# A minibinder against a DUF3085 domain-containing protein

The surface in question lies on a DUF3085 domain-containing protein, where a short helix near the N terminus meets several strands and their connecting loops. The binder was a helical miniprotein of 89 residues.

Target sequence: MTILQRNALEILIPGTTHVLERNGKEAYVYFGQDGTAHMLLDDGEARSGYWRLCDDGYVTDWDTGVTGDWILHHEENGIVYVGRQSGNRLRMIGVLFGNAKDLPRQAA

Starting binder: SEADERRLREVRERYVGAGLTLEQTIRILQAYYFEQKGNPALFTRIVQVFADITDDPEFREDLEQVIDGLEKWWPLGMARLRAERAARQ

A model of the two together, with the target as the first chain:
Amino acid sequence: MTILQRNALEILIPGTTHVLERNGKEAYVYFGQDGTAHMLLDDGEARSGYWRLCDDGYVTDWDTGVTGDWILHHEENGIVYVGRQSGNRLRMIGVLFGNAKDLPRQAA
Amino acid sequence: SEADERRLREVRERYVGAGLTLEQTIRILQAYYFEQKGNPALFTRIVQVFADITDDPEFREDLEQVIDGLEKWWPLGMARLRAERAARQ
């Protein structure tokens, strides 16, 4: 297990869609190159907000007022997002280049 | 493919010995990433070229982690997206 550092994150995250999983539920999160972020939950809820890199992770600020501060653990079977304060774990089960087929962008 | 191999040779020839800073290299890779939208295998090989030519062992390790991630995770993401679309039918 290693923690992905900023250099790797700057290549892997901007302009990609991550598929995240927790408790059998999936979400798509798009990280825009312009610092915008868009999420679609499996129940159809959409969120919009902003994101930025840190030294070893990233921060999200969703328009709902929710914030996230995540470390990315590179494990044998994939990447796990770990909340820096909470310790909550989200499993990344896929990466797609671009805003994957215009899915999960719409919030407004 | 032969076009892909030609592209990789061009990338290596352009940047070997170029003396790029870390930030310059990252920006170049980001540009290739967006140019190679829809061809992650070629982008992964481009990252390997930069891993091969860099003098910075810590940056090489970072790039090797990017390569491993792309090789393991992109096919899973596509499979998940296709399965979701099928389920919505």

Nothing was measured at the bench: all structures and outcomes here are computed predictions. Each step mutated the best design so far and was compared with it. Mutated positions always belong to the binder.

## Binder helices 2 and 4

Step 1 combined V to W at position 66, G to L at position 77 and L to F at position 81, all on helix 4. The starting binder could not be placed reliably on the target, so its residues had no assignable contacts. The predicted strength of binding shrank. The variant's placement was also uncertain, leaving the loss unexplained.

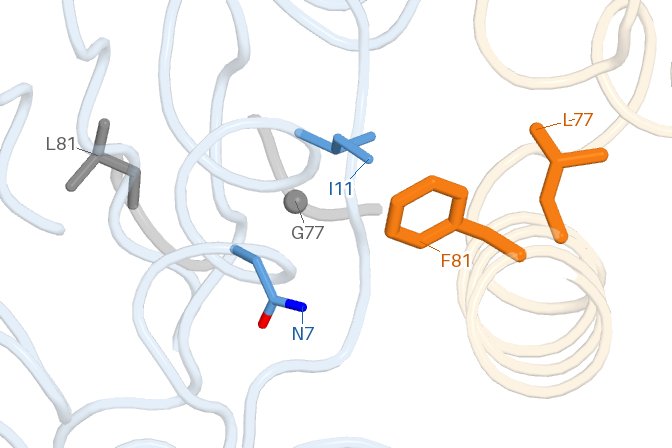
Mutations L81F and G77L near target N7 and I11, with the old binder laid onto the new pose, old side chains in gray, new ones in orange and target residues in blue. Each close-up shows one of several predicted models, with close polar atoms joined by dashes; a bond that most other predictions lack is treated as absent in the text.

Step 2 changed Y to E at position 33 on helix 2, with F to S at position 59 and R to Y at position 80 on helix 4. The computed consequence was weakened binding. No dependable pose emerged, and no single mutation could be blamed.

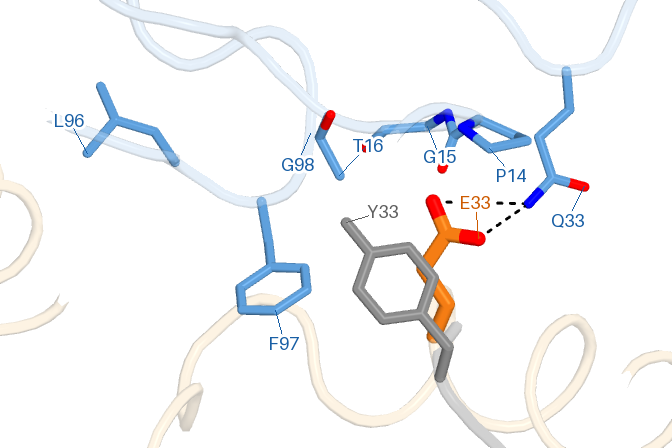
Y33E beside target P14, G15, T16, F97 and G98.

Step 3 paired D to T at position 62 with V to G at position 66, both on helix 4. The interface was predicted to bind worse. Glycine tends to destabilize helices, though without a trustworthy pose that explanation remained a guess.

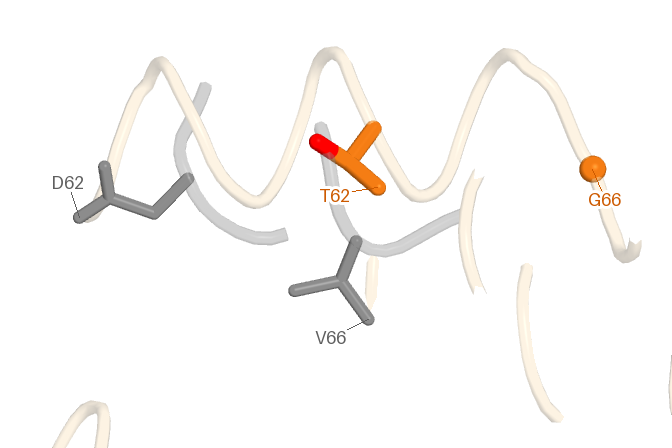
D62T and V66G, with the old binder laid onto the new pose and no target residue close enough to draw.

Step 4 changed R to L at position 80, removing a charge from helix 4. The model said this weakened the interface. There were no reliable contacts to show why.

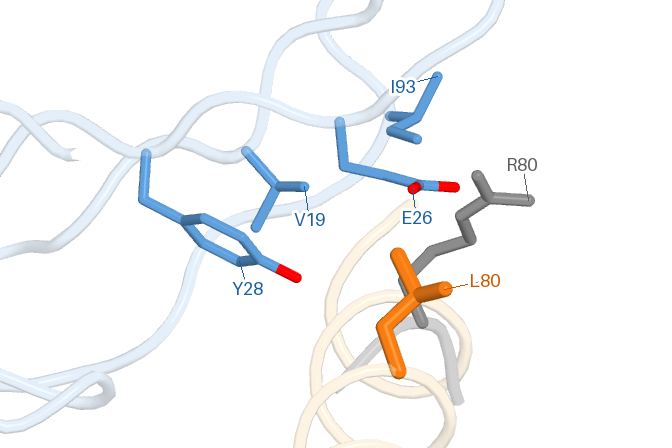
R80L beside target V19, E26, Y28 and I93.

Step 5 changed F to A at position 34, removing a ring from helix 2. Predicted binding persisted at about the same strength, with the pose still unresolved, and the starting design was retained.

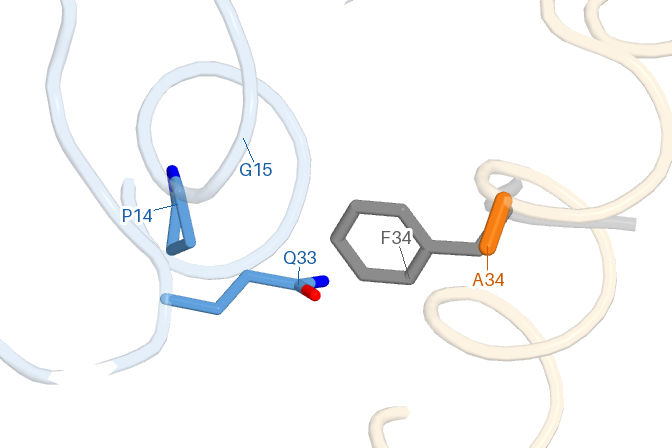
F34A near target P14, G15 and Q33.

Step 6 changed Q to H at position 65, exchanging polar side chains on helix 4. The modelled consequence was essentially unchanged binding. Placement remained doubtful, and the start was still the best design so far.

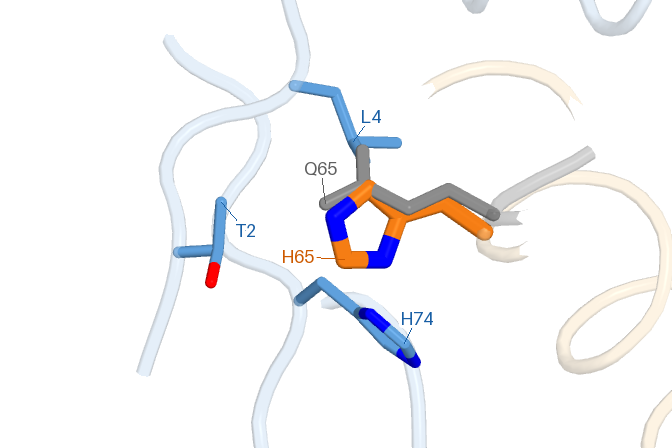
Q65H near target T2, L4 and H74.

## Helix 4 and the target's strands

Step 7 changed W to H at position 73 on helix 4, where the tryptophan had no assignable partners. The interface was predicted to bind far better, and the mutation was carried forward. The binder now had a defined pose, with H73 nestled against target G78, I79, M92, G94 and V95. It hydrogen-bonded to the backbone of I79 and M92, while its own backbone bonded to that of V95. The compact imidazole probably satisfied main-chain polar groups in a space that suited the larger indole poorly.

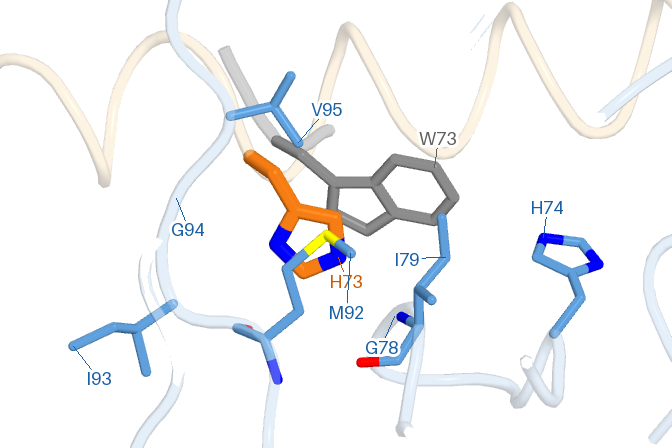
W73H among target G78, I79, M92, G94 and V95.

Step 8 combined H to F at position 73, W to I at position 74 and G to S at position 77. H73 had occupied the strand site, W74 had rested on target F97, and G77 had grazed target I93 through L96. Predicted binding strength shrank sharply. F73 touched only target G78 and I79, and I74 scarcely reached F97. S77 bonded to the target's V95 backbone and met L96, but binder L70 came off target L12 and F97. Losing the histidine's hydrogen bonds plausibly contributed, though this step could not isolate that.

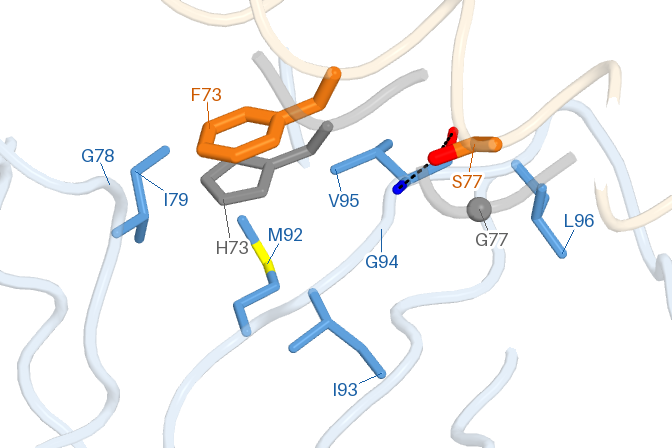
H73F and G77S beside target G78, I79 and M92 through L96.

Step 9 changed G to T at position 69, K to W at position 72 and W to A at position 74. G69 had brushed target I79, K72 had lain against N77, and W74 against F97. The predicted consequence was strengthened binding, and all three mutations were kept. T69 met target L12 and I79, W72 spread across H74 and E76 through I79, and A74 just reached V95. The added packing may have outweighed the lost F97 contact, but the credit could not be divided.

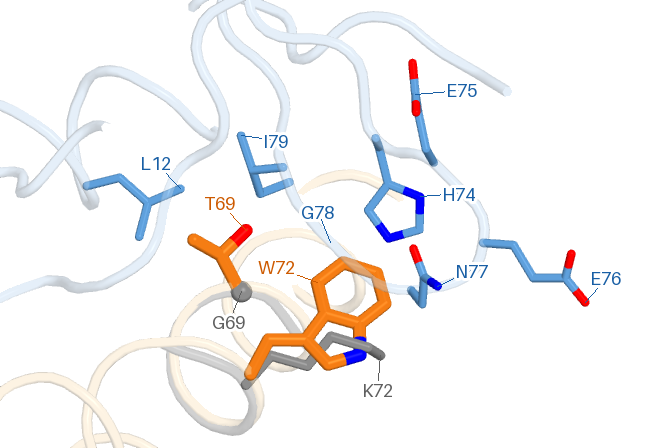
K72W and G69T with target L12 and H74 through I79.

Step 10 paired W to R at position 72 with H to Y at position 73, replacing the ring over the target's N77 loop and the ring bonded to its strands. The interface was predicted to bind about as well, and neither mutation was kept. R72 touched only target G78. Y73 retained much of the histidine's packing and the bonds to the I79 and V95 backbone, but lost the bond to M92. Its hydroxyl may have partly stood in for the imidazole.

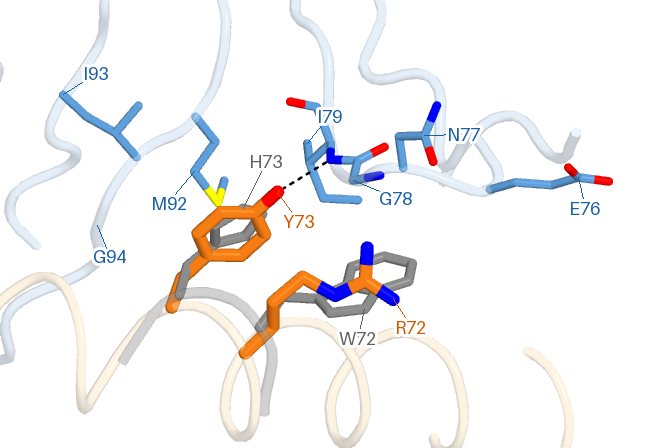
H73Y and W72R near target E76 through I79 and M92 through G94.

## The flanks of the interface

Step 11 changed Y to A at position 33 and Q to L at position 65. Y33 had contacted target G15, T16 and F97 and hydrogen-bonded to the backbone of G15 and G98. Q65 had bonded to target T2 while touching L4 and H74. The model said the pair strengthened the interface, and both were carried forward. A33 still met F97, L65 still met L4 and H74, and binder L29 gained contact with target I11. Perhaps the lost hydrogen bonds were worth less than better nonpolar packing, although neither mutation was tested alone.

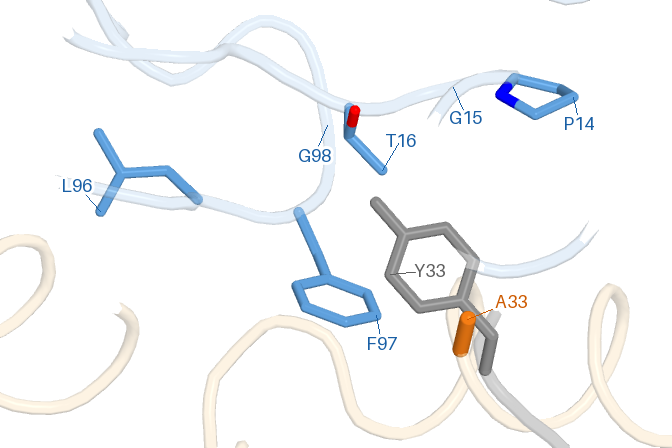
Y33A beside target G15, T16, F97 and G98.

Step 12 changed R to I at position 80, where arginine had formed a salt bridge with target E26 and a hydrogen bond to Y28. Predicted binding strength held about level, and arginine stayed. I80 only skimmed those residues, suggesting that the polar links added little net benefit, as is common where water competes.

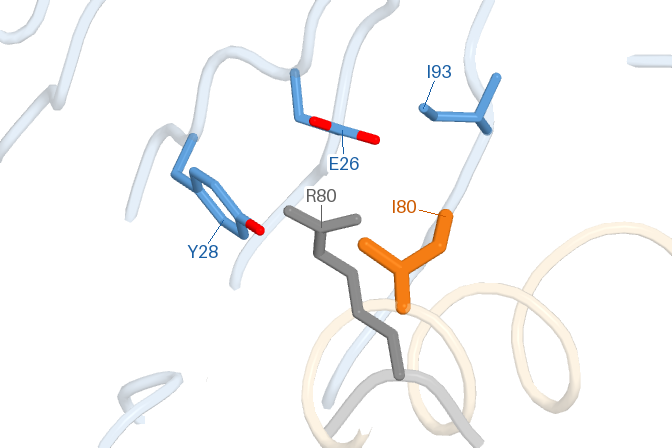
R80I beside target E26, Y28 and I93.

## The target's short helix and neighbouring strands

Step 13 changed D to Y at position 62, where aspartate had sat against N7 of the target's helix. The computed consequence was greatly weakened binding. Y62 reached target Q5 as well as N7, but binder F59 lost its own contact with N7. The ring may have crowded this corner, or the negative charge may have mattered.

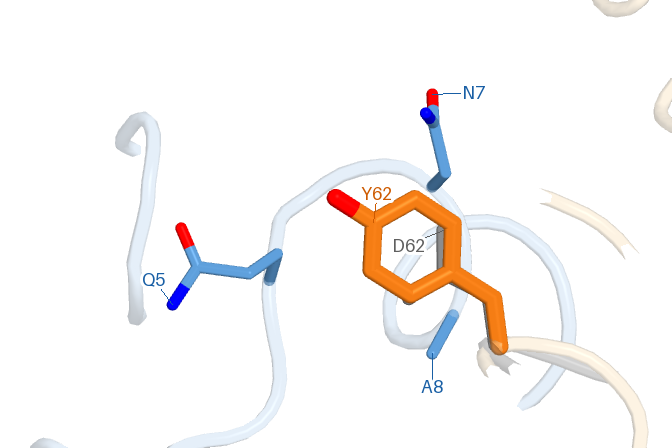
D62Y beside target Q5, N7 and A8.

Step 14 combined D to M at position 62, D to Y at position 68 and R to L at position 80. D62 had touched target N7, D68 had hydrogen-bonded to H74, and R80 had engaged E26 and Y28. The interface was predicted to bind far worse. M62 reached target N7, A8 and I11, and Y68 bonded to the backbone of E75, E76 and G78, while L80 hardly met I93. Binder F59, L65 and W72 lost contact with target N7, L4 and H74, respectively. Larger side chains may have displaced their neighbours, but no mutation could be singled out.

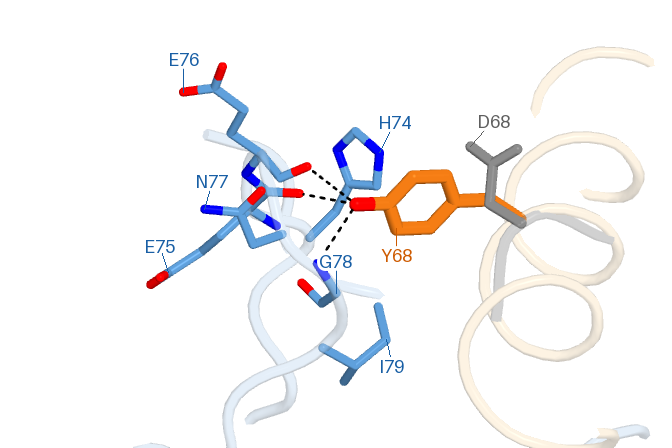
D68Y alongside target H74 through I79.

Step 15 changed H to F at position 73 alone, where histidine had bonded to the backbone of target I79 and M92. The model said this weakened the interface. F73 filled the site and preserved the main-chain bond to V95, but the bonds to I79 and M92 were gone. Binder A33, L65 and D68 also lost packing contacts. Nonpolar bulk apparently could not replace a hydrogen-bonding ring.

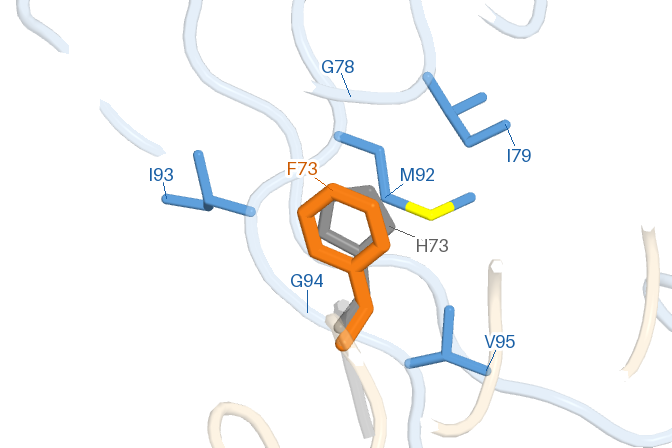
H73F among target G78, I79 and M92 through V95.

Step 16 changed R to F at position 80, replacing the partner of target E26 and Y28. Computed binding strength persisted, and the mutation was not adopted. F80 lay against target V19, E26 and I93, again suggesting that the salt bridge was dispensable in this design.

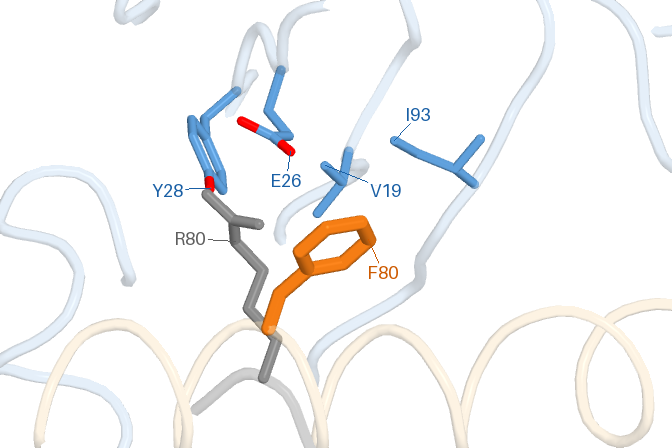
R80F beside target V19, E26, Y28 and I93.

Step 17 changed L to F at position 29 on helix 2, F to I at position 43 on helix 3 and T to K at position 69 on helix 4. L29 had touched target I11, F43 had met I11 and F97, and T69 had met L12 and I79. The predicted consequence was much weaker binding, and the binder could no longer be placed with confidence. A lysine facing nonpolar residues or reshaped packing around I11 could each have been responsible.

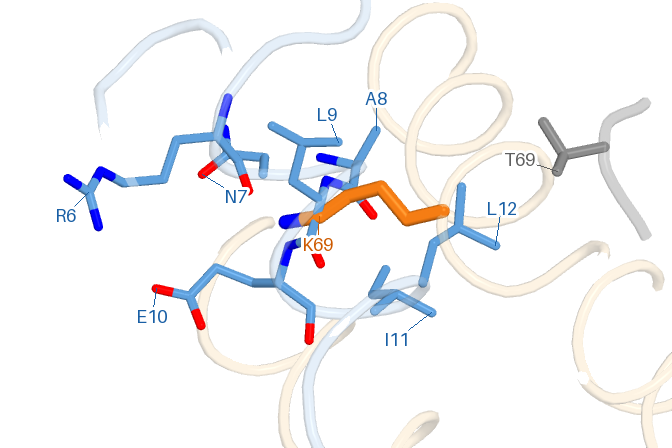
T69K near target R6 through L12, with the variant laid onto the earlier design's pose.

Step 18 changed E to Q at position 61 on helix 4, where glutamate had made glancing contact with target T2. The model said this left the interface intact, and glutamate stayed. Q61 was equally peripheral, so the charge there probably mattered little.

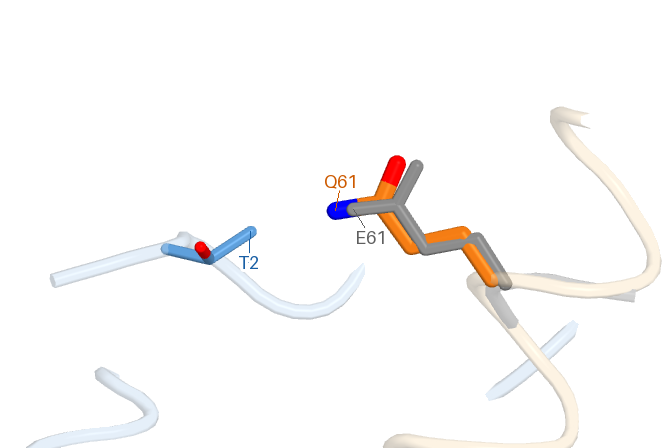
E61Q near target T2.

## The whole interface

The best design overall came from step 11 and was predicted to bind far better than the start, in a well-defined pose. It carried A33, L65, T69, W72, H73 and A74.

Final binder: SEADERRLREVRERYVGAGLTLEQTIRILQAYAFEQKGNPALFTRIVQVFADITDDPEFREDLELVIDTLEWHAPLGMARLRAERAARQ

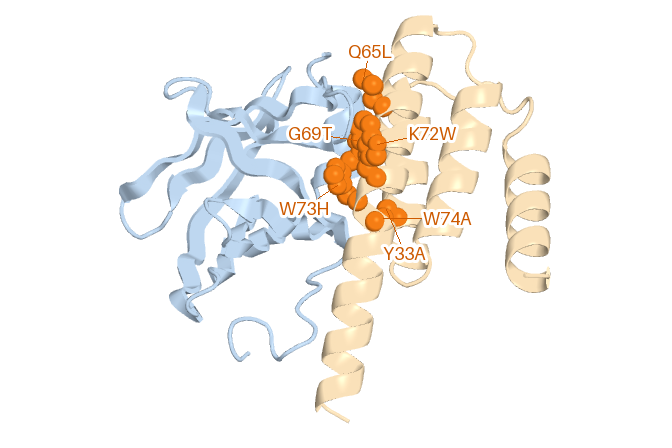
The final complex, with the target in pale blue, the binder in pale orange and side chains that differ from the start as orange spheres.

The predictions most clearly favored histidine at binder position 73, hydrogen-bonded to the backbone of target I79 and M92. Tyrosine was tolerated in a paired mutation. They also favored largely nonpolar cover for target I11, L12 and F97, supplied by binder L29, A33, F43, V66, T69 and L70. Threonine at 69, tryptophan at 72 and alanine at 74 were favored as a group, as were alanine at 33 and leucine at 65. Position 62 did best with its small, acidic aspartate. Position 61 accepted glutamine, and position 80 accepted isoleucine or phenylalanine, although leucine there hurt the starting design.

The predictions argued against tryptophan or phenylalanine at 73 and tyrosine at 62. Less certainly, since the evidence came from combined mutations, they also argued against glycine or tryptophan at 66, lysine at 69 and reshaping the side chains around target I11.